How do you grip a helical surface that bristles with positive charge? That is the problem posed by the bacterial small ribosomal subunit protein bS20, where the site's leucines and methionine lie among lysines and arginines. A binder has to accommodate greasy and charged side chains together.

Here is the target: MATHKSAIKRHKQSLKRRLSNQMRRTRIKTLTKELIIAVDAGDRATAEKTLKEAVPVIQKAASAGTIHRNSAGRKVSRLTRKFNSLPSGQ

And here is our starting minibinder, 86 residues long: PSPEEELADIMLRLLDEADEGGPPRHFRRAGREVRRVLREFGERRLERRFERLYRRYERRVDAESNPERQFLIILEFAEEFVELVY

The predicted pose of the binder on its target:
């Protein structure tokens, strides 16, 4: 009987974890998409704002266990390189 | 299926479908589906809290014209919804 209540609680927390992880992955995907669109349009201001928004989101996903730390570093590096593909100096 | 399972399925479908286009339409559909589940299971207090949350985000989604930004607002809604229910 006590094991049954514990199983119900664990299932609910598992659903919460599954949803939270999916939301974090989706947020990273959406910000990445917005960055690419802004870079492709030559919109440096939007691209810079989007990159500054994405980096903390990626780092939080790593600290929350949604993605590994090594993966987070690679994602940040990749997004930064996409931003730097814009013509610099202006 | 339990109400928690039905609600999770609604949210997962929202995330998948809104990503493919038409974020406000999918947000409103998810709102209707959550309301139905909460009423079906007699969760009156939770339903009232949900309606306040939903209306706040509905105003934000309606004020935004950029689909990517609309979807980001919907993700914020989903995060608060998870904290409300789970």
């Amino acid at each position: 009987m006590a094991t049954h209540k514990s199983a119900i609680k664990r299932h609910k927390q598992s659903l919460k974890r599954r949803l939270s992880n999916q939301m974090r992955r989706t947020r990273i995907k959406t910000l990445t998409k917005e960055l690419i669109i802004a870079v492709d349009a030559g919109d440096r201001a939007t691209a810079e704002k989007t990159l500054k928004e994405a980096v903390p989101v990626i780092q939080k996903a790593a600290s929350a266990g949604t993605i590994h730390r090594n993966s987070a570093g690679r994602k940040v590096s990749r997004l930064t390189r996409k931003f730097n593909s814009l013509p610099s100096g202006q | 299926p339990s109400p928690e399972e039905e609600l999770a399925d609604i949210m997962l479908r929202l995330l998948d479908e809104a990503d493919e286009g038409g974020p406000p339409r999918h947000f409103r559909r998810a709102g209707r589906e959550v309301r139905r589940v909460l009423r079906e299971f007699g969760e009156r207090r939770l339903e009232r809290r949900f309606e306040r949350l939903y209306r706040r985000y509905e105003r934000r989604v309606d004020a935004e014209s950029n689909p990517e930004r609309q979807f980001l607002i919907i993700l914020e809604f989903a995060e608060e919804f998870v904290e409300l229910v789970y």

Every structure and every effect on binding here comes from computational prediction, with nothing measured. Helices 1 and 4 of the binder face the target, and each mutant makes one edit to the running best.

We begin in helix 1 with p.Asp19Gly, at an aspartate that forms a salt bridge with target Lys29. The edit is predicted to boost binding, and it is carried forward. Glycine makes no lasting contact with the target, so the contacts don't explain the gain.

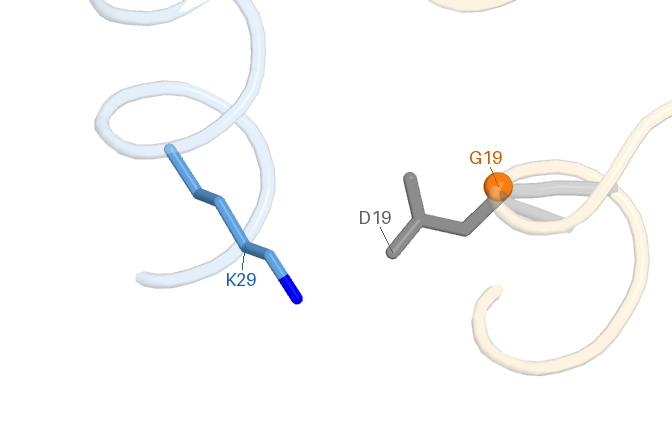
Here is p.Asp19Gly beside target Lys29, with the old side chain in gray, the new residue in orange and the target in blue. Here and below, any dashes link polar atoms that lie close in one sampled model; a bond that most other predictions lack is treated as absent in the text.

In helix 4, p.Leu75Phe replaces a leucine nestled against target Met23, Thr26 and Arg27. Predicted binding is far weaker. The mutant cannot be placed reliably on the target, perhaps because the ring is too bulky for this spot.

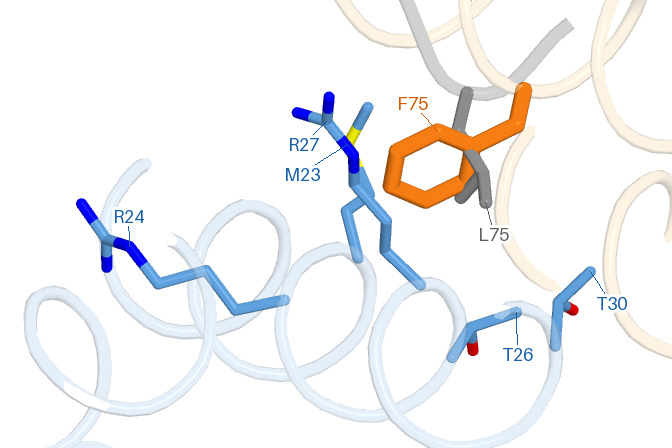
The edit p.Leu75Phe is shown with target Met23, Arg24, Thr26, Arg27 and Thr30.

One turn along, p.Glu79Ile changes a glutamate resting on target Met23. This is predicted to diminish binding greatly, and no dependable bound arrangement emerges. Isoleucine branches close to the backbone, which may be awkward in this stretch of helix.

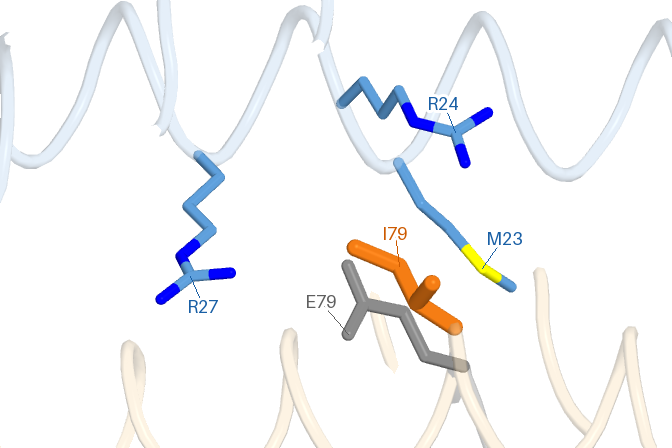
We see p.Glu79Ile with target Met23, Arg24 and Arg27.

What about p.Glu76Pro, at a helix 4 glutamate that only grazes target Arg27? Predicted binding is much weaker. Proline has no stable partner, binder Arg69 loses its salt bridge to target Glu53, and binder Leu75 leaves target Met23. Lacking a backbone amide hydrogen, proline probably distorts the helix.

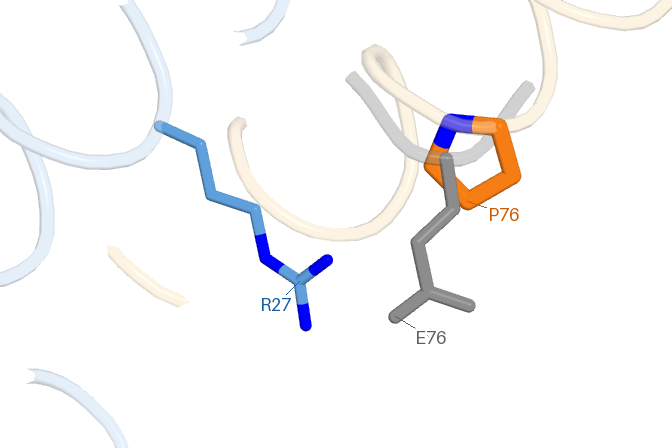
This is p.Glu76Pro near target Arg27.

Further along helix 4, p.Glu83Asn replaces an acid paired with target Lys16. The edit is predicted to diminish binding sharply. The binder sits differently, with the asparagine hydrogen-bonded to target Arg18, which suggests that the salt bridge helps to position it.

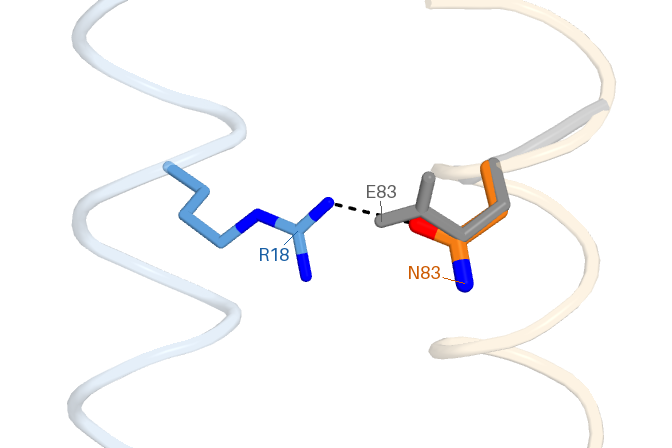
Target Arg18 appears with p.Glu83Asn, the old binder overlaid on the new placement.

Back in helix 1, p.Leu12Phe alters a leucine touching target Arg18, Leu19 and Gln22. Predicted binding is stronger, and this becomes the running best. Phenylalanine keeps those neighbors, while binder Ala8 gains contact with target Leu15. The broader ring plausibly covers the target's leucine and nearby side-chain carbons more fully.

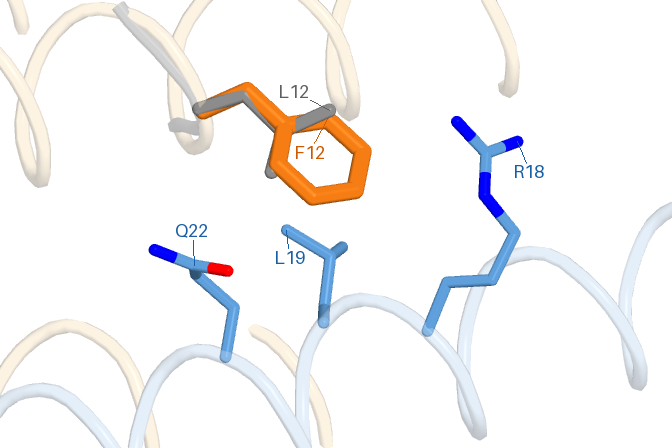
The edit p.Leu12Phe faces target Arg18, Leu19 and Gln22.

With p.Glu76Lys, we reverse the charge of the glutamate that brushes target Arg27. Predicted binding is weaker. The lysine finds no steady partner, and binder Leu75 and Ala78 both lose touch with target Met23. Repulsion from this basic surface may be nudging helix 4 away.

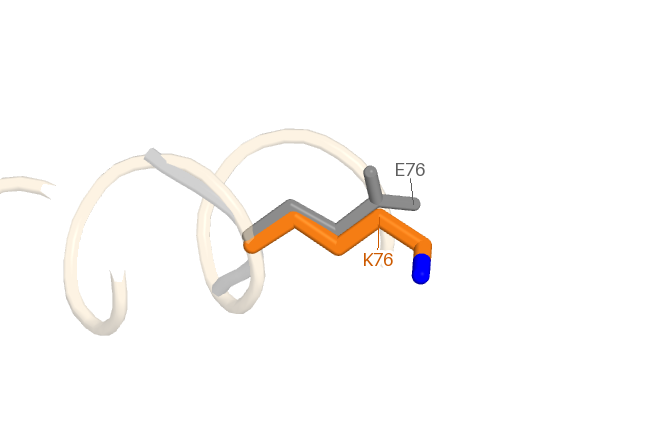
Here is p.Glu76Lys, with the old binder overlaid on the new placement and no target residue near enough to draw.

At the end of helix 4, p.Val85Asp changes a valine that has a backbone hydrogen bond with target Lys12. It is predicted to diminish binding greatly. Both the aspartate and binder Glu4 form salt bridges with that lysine, but binder Tyr86 comes off target Leu15. The new charge pairs apparently fail to repay the disturbed packing.

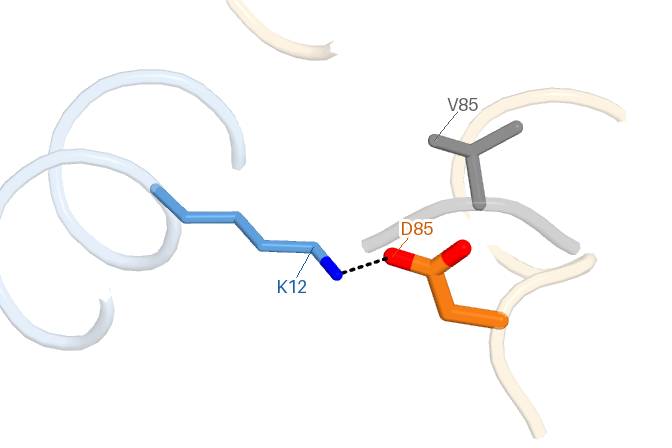
Target Lys12 appears with p.Val85Asp, the old binder superimposed on the new placement.

At the helix's other end, p.Glu68Ile replaces a glutamate that lies against target Lys33 and Glu34 and forms a salt bridge with the lysine. This is predicted to boost binding, and we keep it. Isoleucine touches both residues without the bridge, though binder Leu75 loses target Met23. Perhaps it suits their hydrocarbon stems while removing an acid from beside another acid.

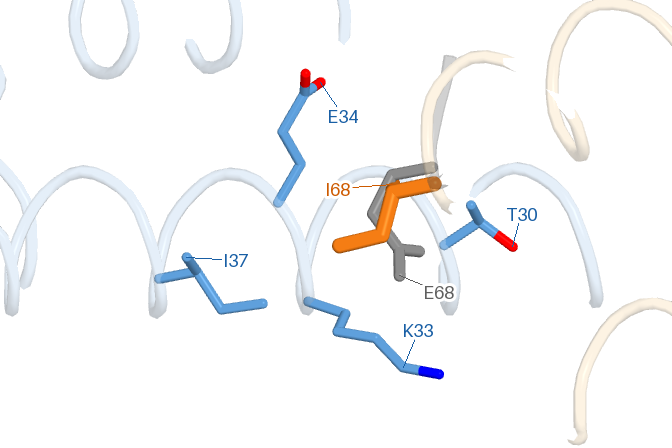
We see p.Glu68Ile with target Thr30, Lys33, Glu34 and Ile37.

Early in helix 1, p.Glu4Asp shortens a side chain leaning on target Lys12. Predicted binding is about the same, so the running best stands. Aspartate still reaches the lysine, which may be enough, although binder Tyr86 loses contact with target Leu19.

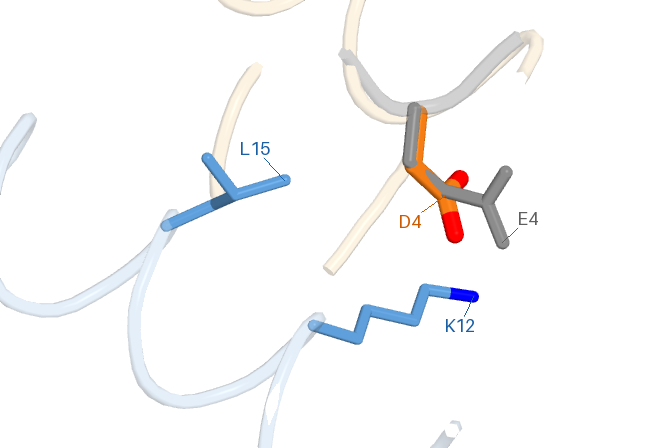
This is p.Glu4Asp beside target Lys12 and Leu15.

In helix 4, p.Phe71Thr removes a ring lying across target Thr26 and Thr30. Predicted binding hardly changes, and the edit is set aside. Threonine touches only target Thr30, so the ring's extra reach seems dispensable.

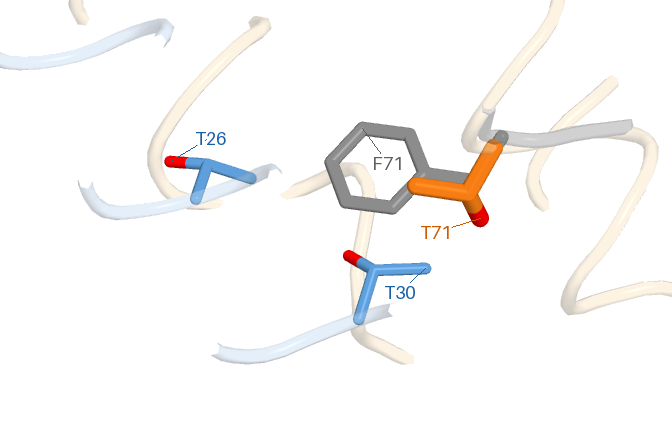
The edit p.Phe71Thr is drawn with target Thr26 and Thr30.

Over in helix 2, p.Arg28Glu reverses a charge that has no regular contact with the target. Binding is predicted to stay much as it is, and arginine remains. The glutamate makes no contact either, and is presumably too distant to matter.

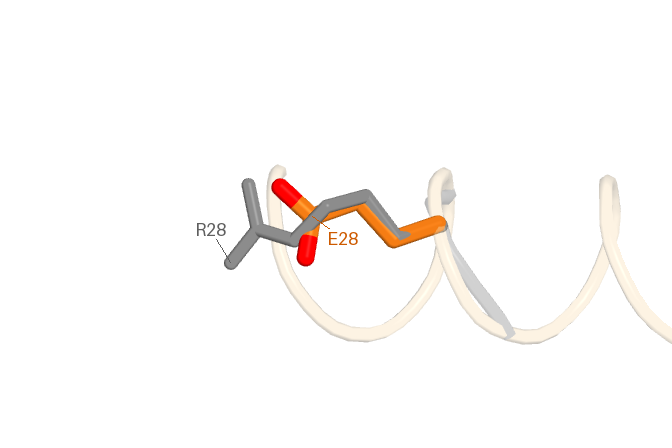
Here is p.Arg28Glu, with no target residue close enough to show.

At the binder's tail, p.Tyr86Glu replaces a tyrosine packed among target Lys12, Leu15, Lys16 and Leu19. Predicted binding is weaker. The glutamate touches only target Lys16, forming a salt bridge while binder Glu83 loses its own. Target Lys12 pairs with binder Glu4 but loses its hydrogen bond to binder Val85. Rearranged charge pairs seem a poor substitute for broad aromatic packing.

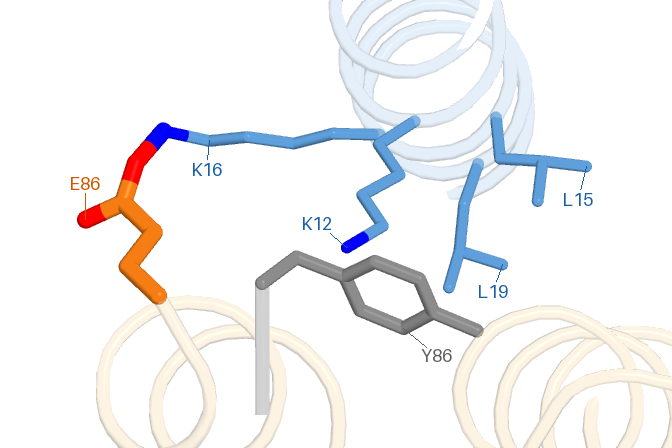
We see p.Tyr86Glu with target Lys12, Leu15, Lys16 and Leu19.

Now p.Glu79Phe revisits the helix 4 glutamate on target Met23. Predicted binding is essentially unchanged, so glutamate stays. The ring contacts target Met23 and Arg24. Isoleucine's earlier trouble may therefore reflect shape more than lost charge, though the running best has changed in between.

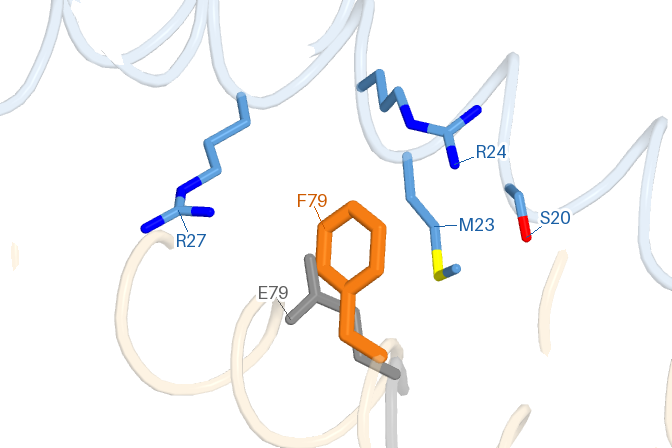
The edit p.Glu79Phe appears with target Ser20, Met23, Arg24 and Arg27.

With p.Glu4Val, we take the charge off the helix 1 residue touching target Lys12. Predicted binding holds level, and the edit is not kept. Valine contacts target Lys12 and Leu15, suggesting that an acid is optional here.

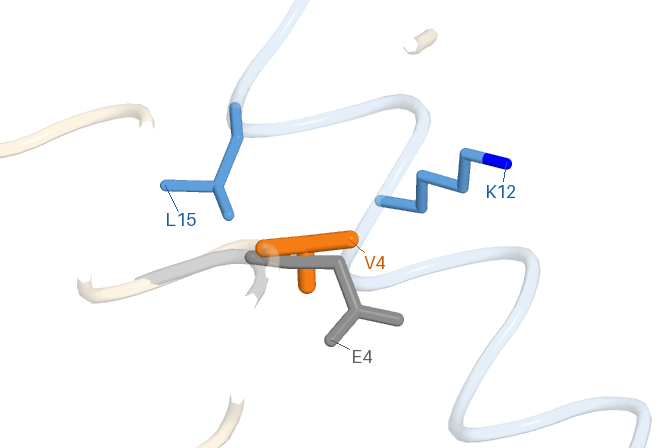
This is p.Glu4Val with target Lys12 and Leu15.

Also in helix 1, p.Leu15Ile reshapes the binder leucine that meets target Gln22 and Met23. Little change in binding is predicted, and leucine stays. Isoleucine touches target Met23 and Thr26, while binder Tyr86 slips off target Leu19, apparently an even trade.

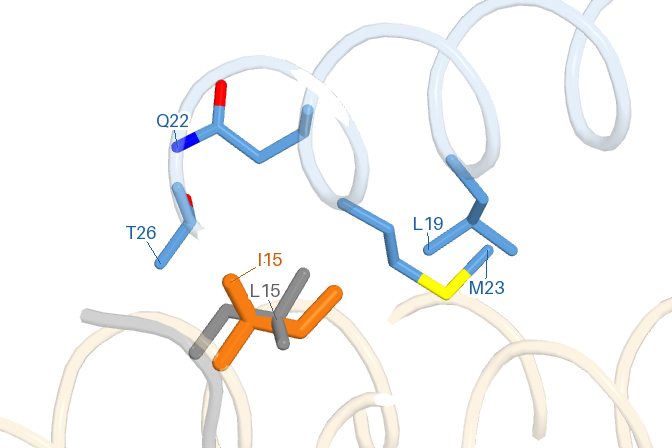
We see p.Leu15Ile with target Leu19, Gln22, Met23 and Thr26.

The edit p.Glu4Ala trims the side chain against target Lys12 to a methyl group. Predicted binding is similar, leaving the running best in place. Alanine only skims target Lys12 and Leu15, so this side chain probably contributes little.

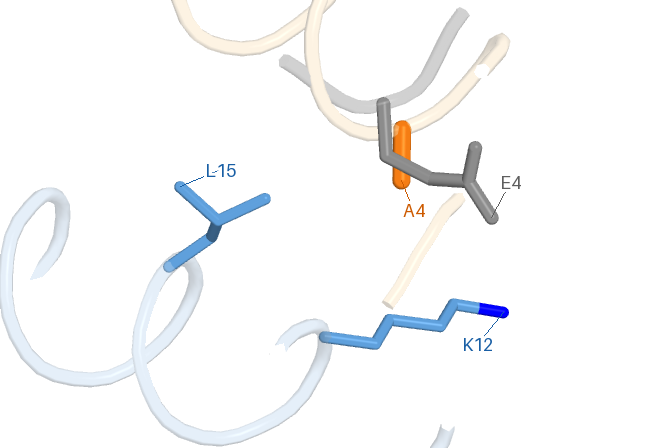
Target Lys12 and Leu15 are drawn with p.Glu4Ala.

Consider p.Phe12His, at the helix 1 ring covering target Arg18, Leu19 and Gln22. Predicted binding is about equal, and phenylalanine is retained. Histidine keeps those contacts and hydrogen-bonds to target Gln22, as does binder Asp16, while binder Leu75 regains target Met23. These gains may just offset the cost of burying a more polar ring.

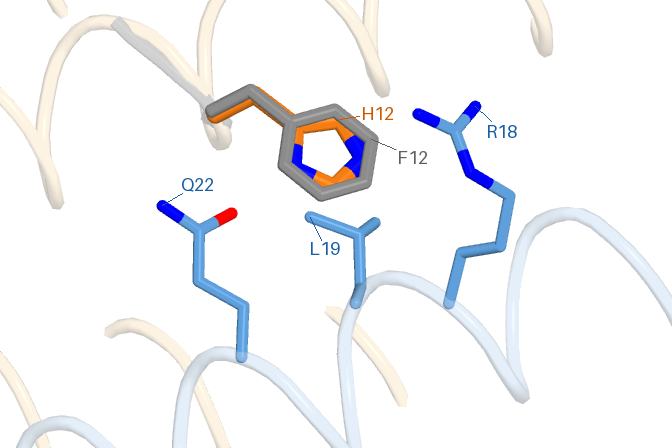
The edit p.Phe12His is shown with target Arg18, Leu19 and Gln22.

The best design overall thus carries p.Leu12Phe/p.Asp19Gly/p.Glu68Ile, and its predicted binding is far stronger than the starting design's, with a confidently modelled interface.

Its sequence is: PSPEEELADIMFRLLDEAGEGGPPRHFRRAGREVRRVLREFGERRLERRFERLYRRYERRVDAESNPIRQFLIILEFAEEFVELVY

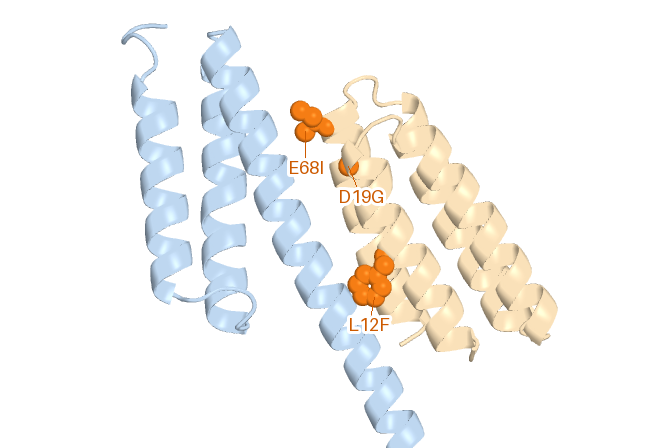
The whole final complex shows the target in pale blue, the binder in pale orange and the changed side chains as orange spheres.

So what does this target want from a binder? The predictions favor nonpolar packing along its helical face: an aromatic ring at binder position 12, leucine at 75, tyrosine at 86, and isoleucine over glutamate at 68. They also favor keeping binder Val85, along with the acids at 76 and 83, near target Arg27 and Lys16. Binder Leu72 and Val82 add packing and Arg69 adds salt bridges, though no mutant tests them. Binder positions 4, 15, 28 and 71 tolerate the substitutions tried, and glycine is preferred to aspartate at 19.

The predictions argue against phenylalanine at binder position 75, proline or lysine at 76, isoleucine at 79, asparagine at 83, and acids at 85 or 86. Even on a target this basic, they favor preserving good packing over trading it for another salt bridge.